# A nanobody against ribonuclease P protein component 1

The starting design is a 118-residue nanobody aimed at ribonuclease P protein component 1 from Thermoplasma acidophilum. Every structure and binding outcome here is computed, not measured.

Target: MIYLDEFTGMEVSIVDSPNRSEIGRTGLVSFETKNTLEIDTGRKRIMIPKHLRKFRINGQFVDGDLINMRPEDRLREYRRILRDLRR

Starting nanobody: EVQLVESGGGLVQPGGSLRLSCAASGYTVSDAANGWYRQAPGKGREFVAAIFIDGVIRYADSVKGRFTISRDNSKNTVYLQMNSLRAEDTAVYYCAAIVYRGEPYLYWGQGTQVTVSS

Numbering runs sequentially along each chain, not by an antibody scheme. The nanobody lies across several target strands and their neighboring loops. Its CDR2 sits against target Val29 to Phe31 and Asp40 to Arg45, while CDR3 reaches target Glu11, Thr26 to Leu28 and Thr41 to Arg43. Framework residues Tyr37 and Phe47 rest on target Gly9.

Each step changes the nanobody and is compared with the parent, the best design so far.

1. Q: What's the binding verdict on Leu106→Tyr? A: Unfavorable: much weaker predicted binding. In the parent, this CDR3 leucine packs against target Glu11. The variant has no reliable pose, so its contacts are unknown, but a larger, rigid ring may not fit here.

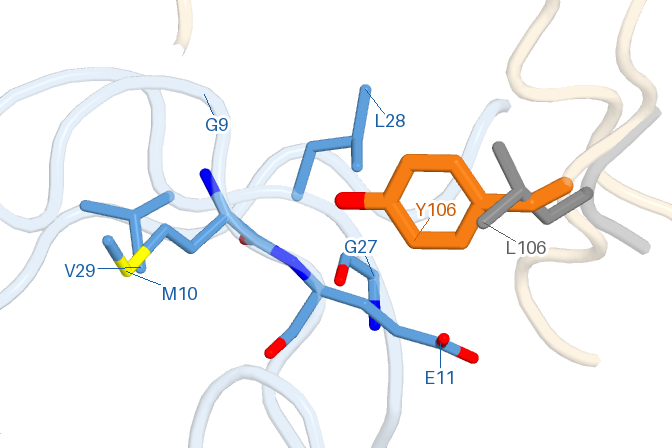
Leu106→Tyr laid onto the parent's pose near target Glu11 and Leu28, with the old side chain gray, the new one orange and target residues blue. These views use one predicted model apiece and draw its polar contacts as dashes; the text follows the consensus of the predictions, so the two can differ.

2. Q: Does Ile53→Thr damage the interface? A: No, it is predicted to benefit binding. CDR2's Ile53 hydrogen-bonds to target Asp40 through its backbone. Threonine keeps that bond and adds another to Asp40, while giving up contact with target Lys44. A small hydroxyl-bearing side chain probably suits this acidic neighbor better than pure hydrocarbon. This variant becomes the parent.

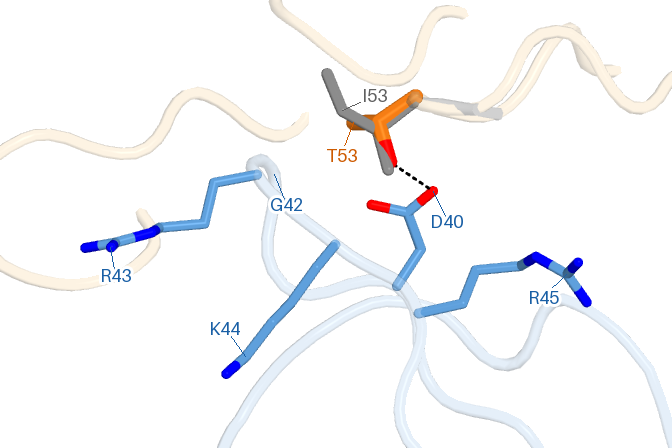
Ile53→Thr beside target Asp40, Gly42, Arg43 and Lys44.

3. Q: What is the predicted binding consequence of Val56→Thr/Tyr105→Arg? A: None. CDR2's Val56 only grazes target Arg45, and threonine forms a hydrogen bond to it, perhaps too exposed to water to be worth much. CDR3 position 105 has no lasting target contact either way. The parent stays.

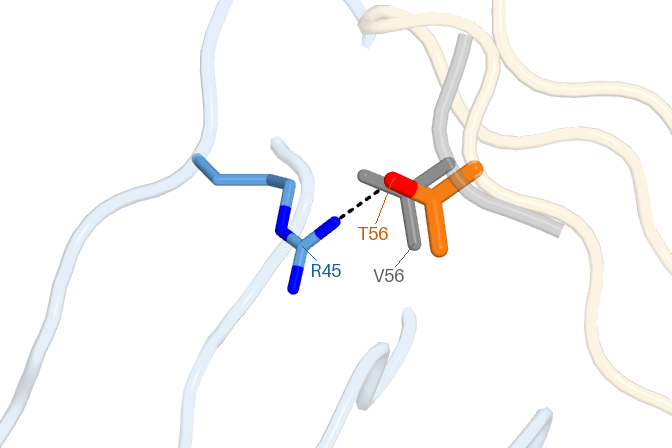
Val56→Thr beside target Arg45.

4. Q: What's Asp54→Leu likely to do to binding? A: Likely diminish it sharply. CDR2's Asp54 packs against target Arg45 and forms a salt bridge with it. Leucine is similar in size but cannot pair with a charge, which may be why no dependable pose emerges.

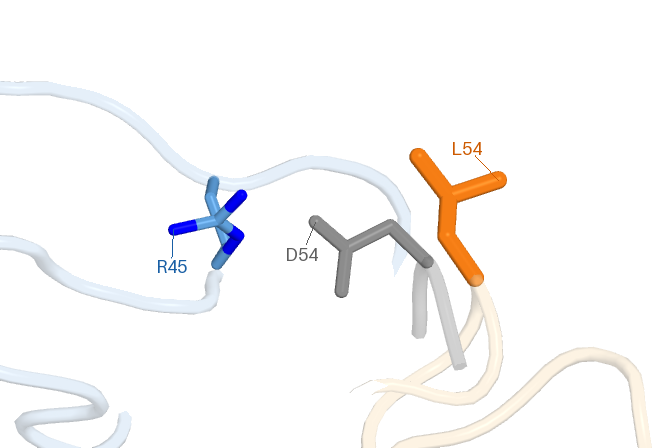
Asp54→Leu overlaid on the parent's pose, with target Arg45.

5. Q: What's the verdict on Asp54→Ser? A: Unfavorable: binding is predicted to be far weaker. Serine is polar, but it is short and neutral and cannot reproduce the salt bridge to target Arg45. The pose is again uncertain, suggesting that polarity alone is not enough.

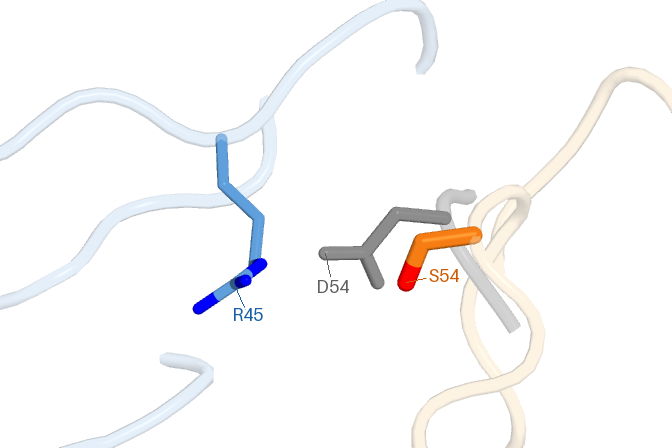
Asp54→Ser overlaid on the parent's pose, with target Arg45.

6. Q: Would Phe52→Val harm the interface? A: Yes, predicted binding suffers badly. The ring of CDR2's Phe52 lies over target Val29, Ser30 and Asp40. Valine is also hydrophobic but probably too small to cover that surface, and the variant finds no convincing placement.

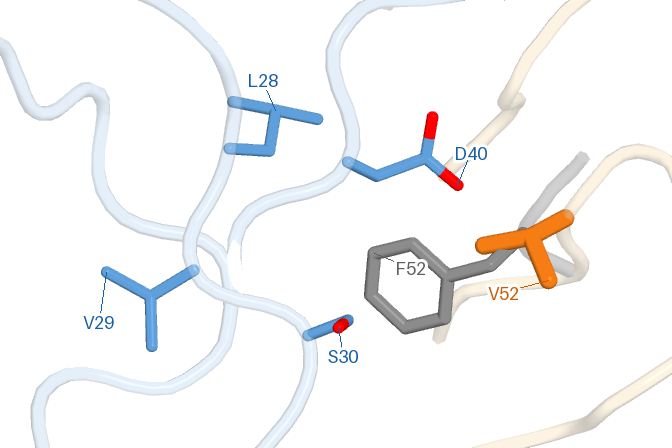
Phe52→Val placed on the parent's pose, near target Val29, Ser30 and Asp40.

7. Q: What verdict describes the expected effect of Ala33→Arg on binding? A: Decline, and a steep one. CDR1's Ala33 just brushes target Asp40. Arginine could in principle pair with that acid, but the complex cannot be modelled reliably. There may be no room for so long a side chain.

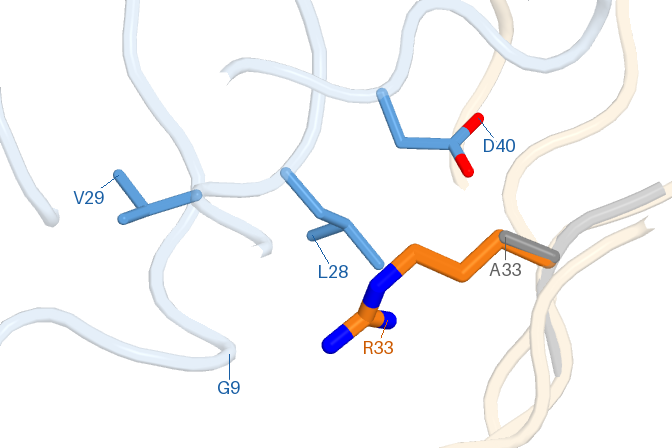
Ala33→Arg placed on the parent's pose, near target Leu28, Val29 and Asp40.

8. Q: What's Val56→Trp/Pro104→Leu likely to do to binding? A: Likely reduce it greatly. In the parent, Val56 skims target Arg45 and CDR3's Pro104 packs against target Thr26 and Thr41. No trustworthy pose results. Tryptophan may crowd its site, or losing proline may loosen the loop; this step cannot separate the two.

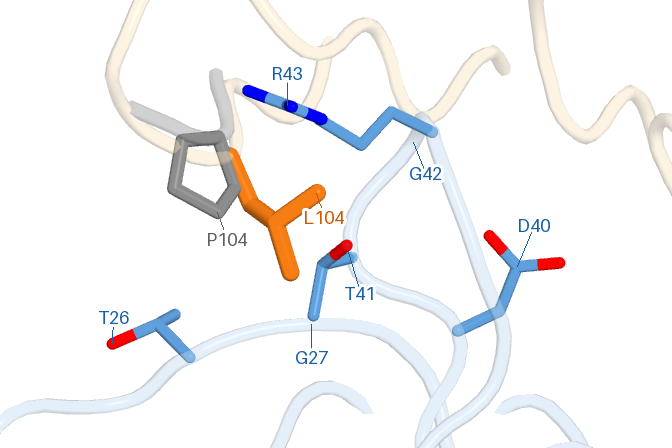
Pro104→Leu laid onto the parent's pose, near target Thr26 and Thr41.

9. Q: What's the binding verdict on Ile98→Phe/Tyr100→Asp? A: Favorable: much stronger predicted binding. In CDR3, Phe98 keeps isoleucine's contacts with target Gly27, Leu28, Thr41 and Gly42 and extends to Thr26. Glycines leave backbone exposed, which plausibly suits a flat ring. Tyr100 already hydrogen-bonds to target Arg43; Asp100 makes a salt bridge and a backbone hydrogen bond to it, still packing on target Gly42 and Arg43. Meanwhile, Thr53 stops packing on target Asp40, and Pro104 on target Thr41. Neither change is tested alone, so the credit is shared, and both pass into the new parent.

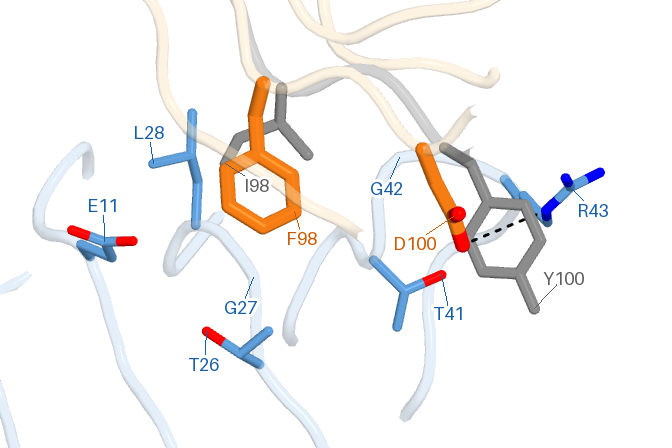
Ile98→Phe/Tyr100→Asp with target Thr26 to Leu28 and Thr41 to Arg43.

10. Q: Does Phe52→Gln damage the interface? A: Yes, binding likely suffers heavily. Phe52 now covers target Leu28 as well as Val29, Ser30 and Asp40. Glutamine has more reach than valine but is polar and flexible, and the pose is unresolved. The site seems to need a broad nonpolar face.

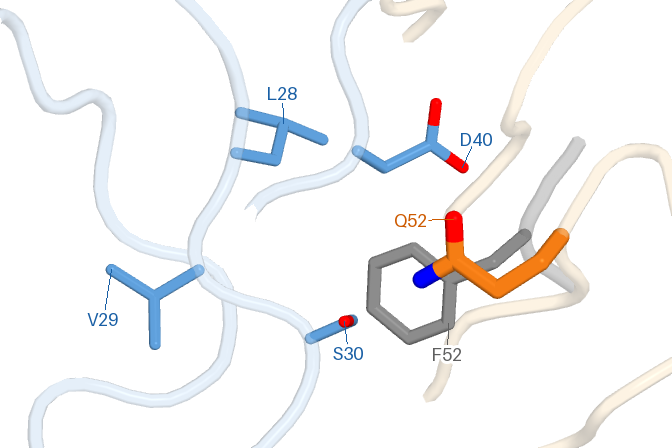
Phe52→Gln overlaid on the parent's pose, with target Leu28 to Ser30 and Asp40.

11. Q: How does Arg58→Trp/Gly102→Ser affect predicted binding? A: Decline, by a wide margin. CDR2's Arg58 packs against target Thr8 and Phe31 and hydrogen-bonds to the backbone of target Ser30, while CDR3's Gly102 grazes target Arg43. The variant has no dependable pose. Tryptophan may be unable to make that bond, though serine could also disturb CDR3.

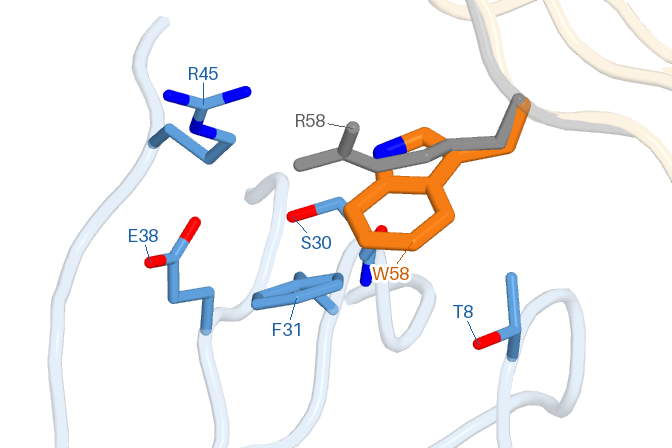
Arg58→Trp laid onto the parent's pose, near target Thr8, Ser30 and Phe31.

12. Q: What's Ala32→Val likely to do to binding? A: Likely diminish it. CDR1's Ala32 lightly touches target Gly42, whereas valine makes no consistent target contact. Both Thr53 and Asp100 also lose their packing on that glycine, so the branched side chain may nudge the neighboring loops out of place.

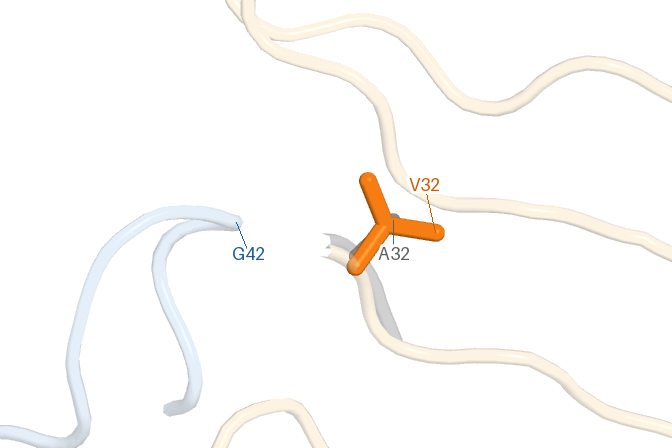
Ala32→Val beside target Gly42.

13. Q: What's the verdict on Asp54→Gln? A: Unfavorable: far weaker binding is predicted. Glutamine still reaches target Arg45, but a neutral hydrogen bond replaces the salt bridge. Together with the leucine and serine results, this points to negative charge as what matters here.

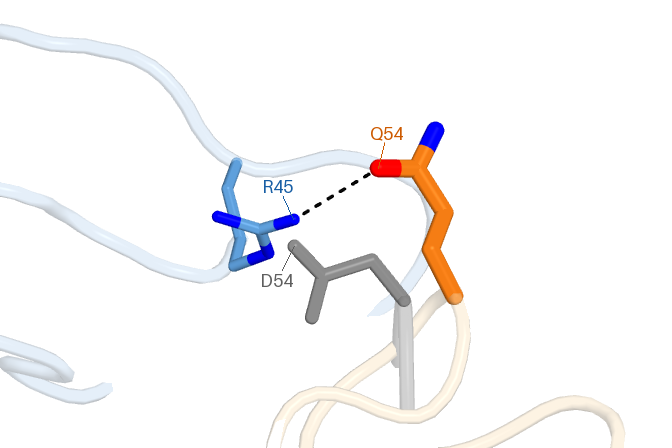
Asp54→Gln beside target Arg45.

14. Q: Would Asp31→Asn/Val56→Phe harm the interface? A: No, binding likely holds. CDR1 position 31 only skims target Gly42 with either side chain. Phe56 packs on target Arg45 more fully than valine does, yet the pair brings no net gain. Both positions appear peripheral, and the parent stays.

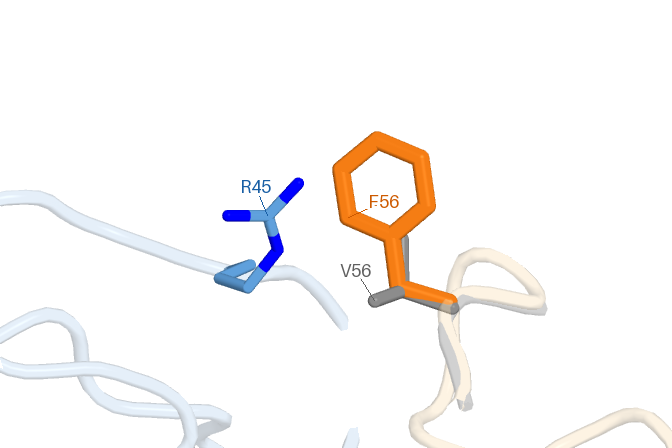
Val56→Phe beside target Arg45.

15. Q: What verdict sums up predicted binding after Phe52→Val/Phe98→His? A: Decline, a large one. Two rings are replaced: Phe52 over target Leu28 to Ser30, and Phe98 over target Gly27, Gly42 and their neighbors. No reliable pose remains. Valine alone was very costly in an earlier parent, so this says little about the more polar histidine at 98.

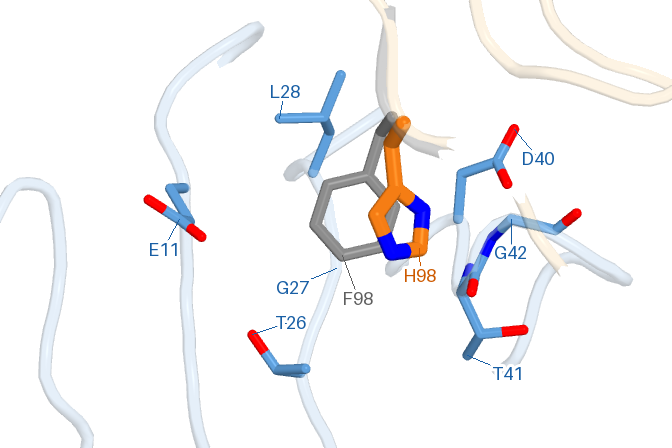
Phe98→His placed on the parent's pose, with target Thr26 to Leu28, Thr41 and Gly42.

16. Q: What's Arg58→Ala likely to do to binding? A: Likely weaken it severely. Alanine removes a positive charge close to target Arg45, but it cannot reach the target's Ser30 backbone or its Thr8 and Phe31, and the placement becomes uncertain. Those contacts apparently outweigh any repulsion.

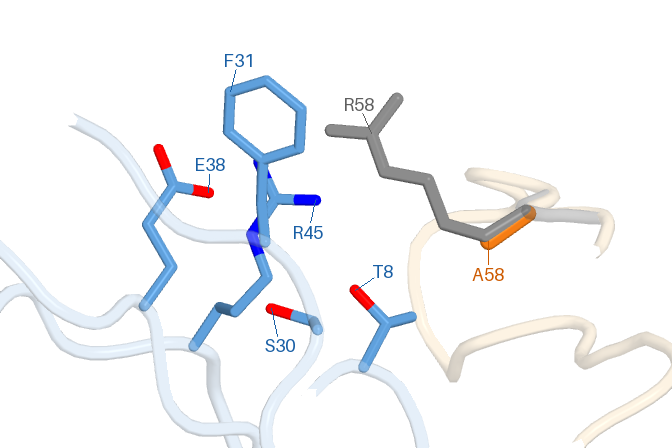
Arg58→Ala overlaid on the parent's pose, near target Thr8, Ser30, Phe31 and Arg45.

17. Q: What's the binding verdict on Phe52→His/Leu106→Tyr? A: Unfavorable: much weaker predicted binding. In the parent, Phe52 and Leu106 both touch target Leu28, and Leu106 also meets target Glu11. The variant cannot be placed with confidence. Histidine is smaller and more polar than phenylalanine, but Tyr106 alone was already harmful in step 1 and could explain the result.

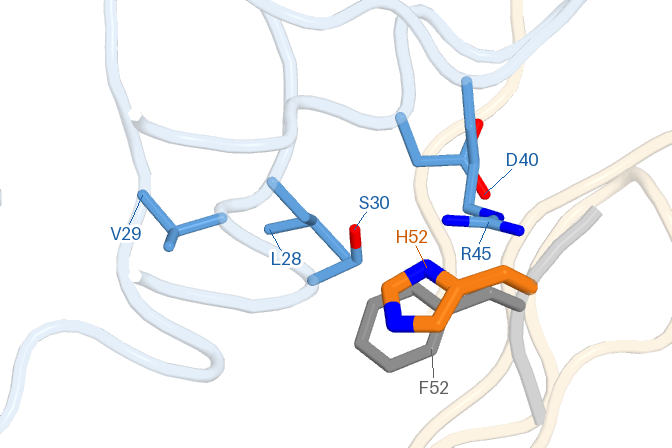
Phe52→His with target Leu28 to Ser30 and Asp40.

The best design comes from step 9 and carries Ile53→Thr/Ile98→Phe/Tyr100→Asp. Its interface is modelled with confidence, and its predicted binding is far better than the starting design's.

Final nanobody: EVQLVESGGGLVQPGGSLRLSCAASGYTVSDAANGWYRQAPGKGREFVAAIFTDGVIRYADSVKGRFTISRDNSKNTVYLQMNSLRAEDTAVYYCAAFVDRGEPYLYWGQGTQVTVSS

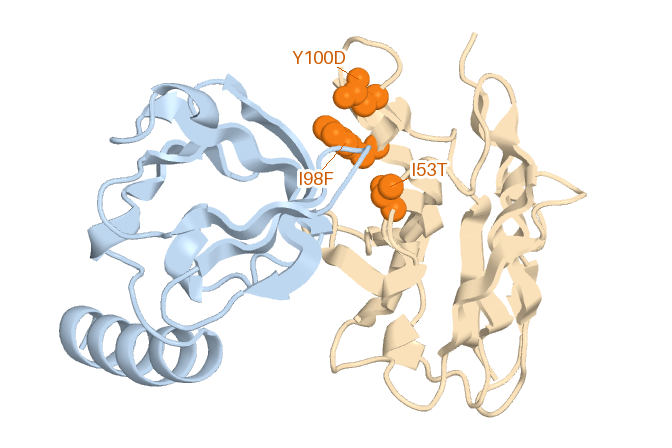
The whole final complex, with the target pale blue, the nanobody pale orange and the side chains that differ from the start as orange spheres.

So what does this target want? The predictions favor nonpolar cover for the strands around its Leu28: phenylalanine at binder position 52, leucine at 106 and phenylalanine at 98. They favor acids facing its arginines, with binder Asp54 at target Arg45 and binder Asp100 at target Arg43, though the evidence for 98 and 100 comes as a pair. Binder Thr53 supplies a small hydrogen-bond donor for target Asp40, and binder Arg58 a long one for the target's Ser30 backbone.

In the binder, the predictions argue against neutralizing Asp54, shrinking Phe52 or making it polar, shortening Arg58, and adding bulk at 32, 33 or 106. Extra contacts from position 56 bring no predicted gain in the combinations tried.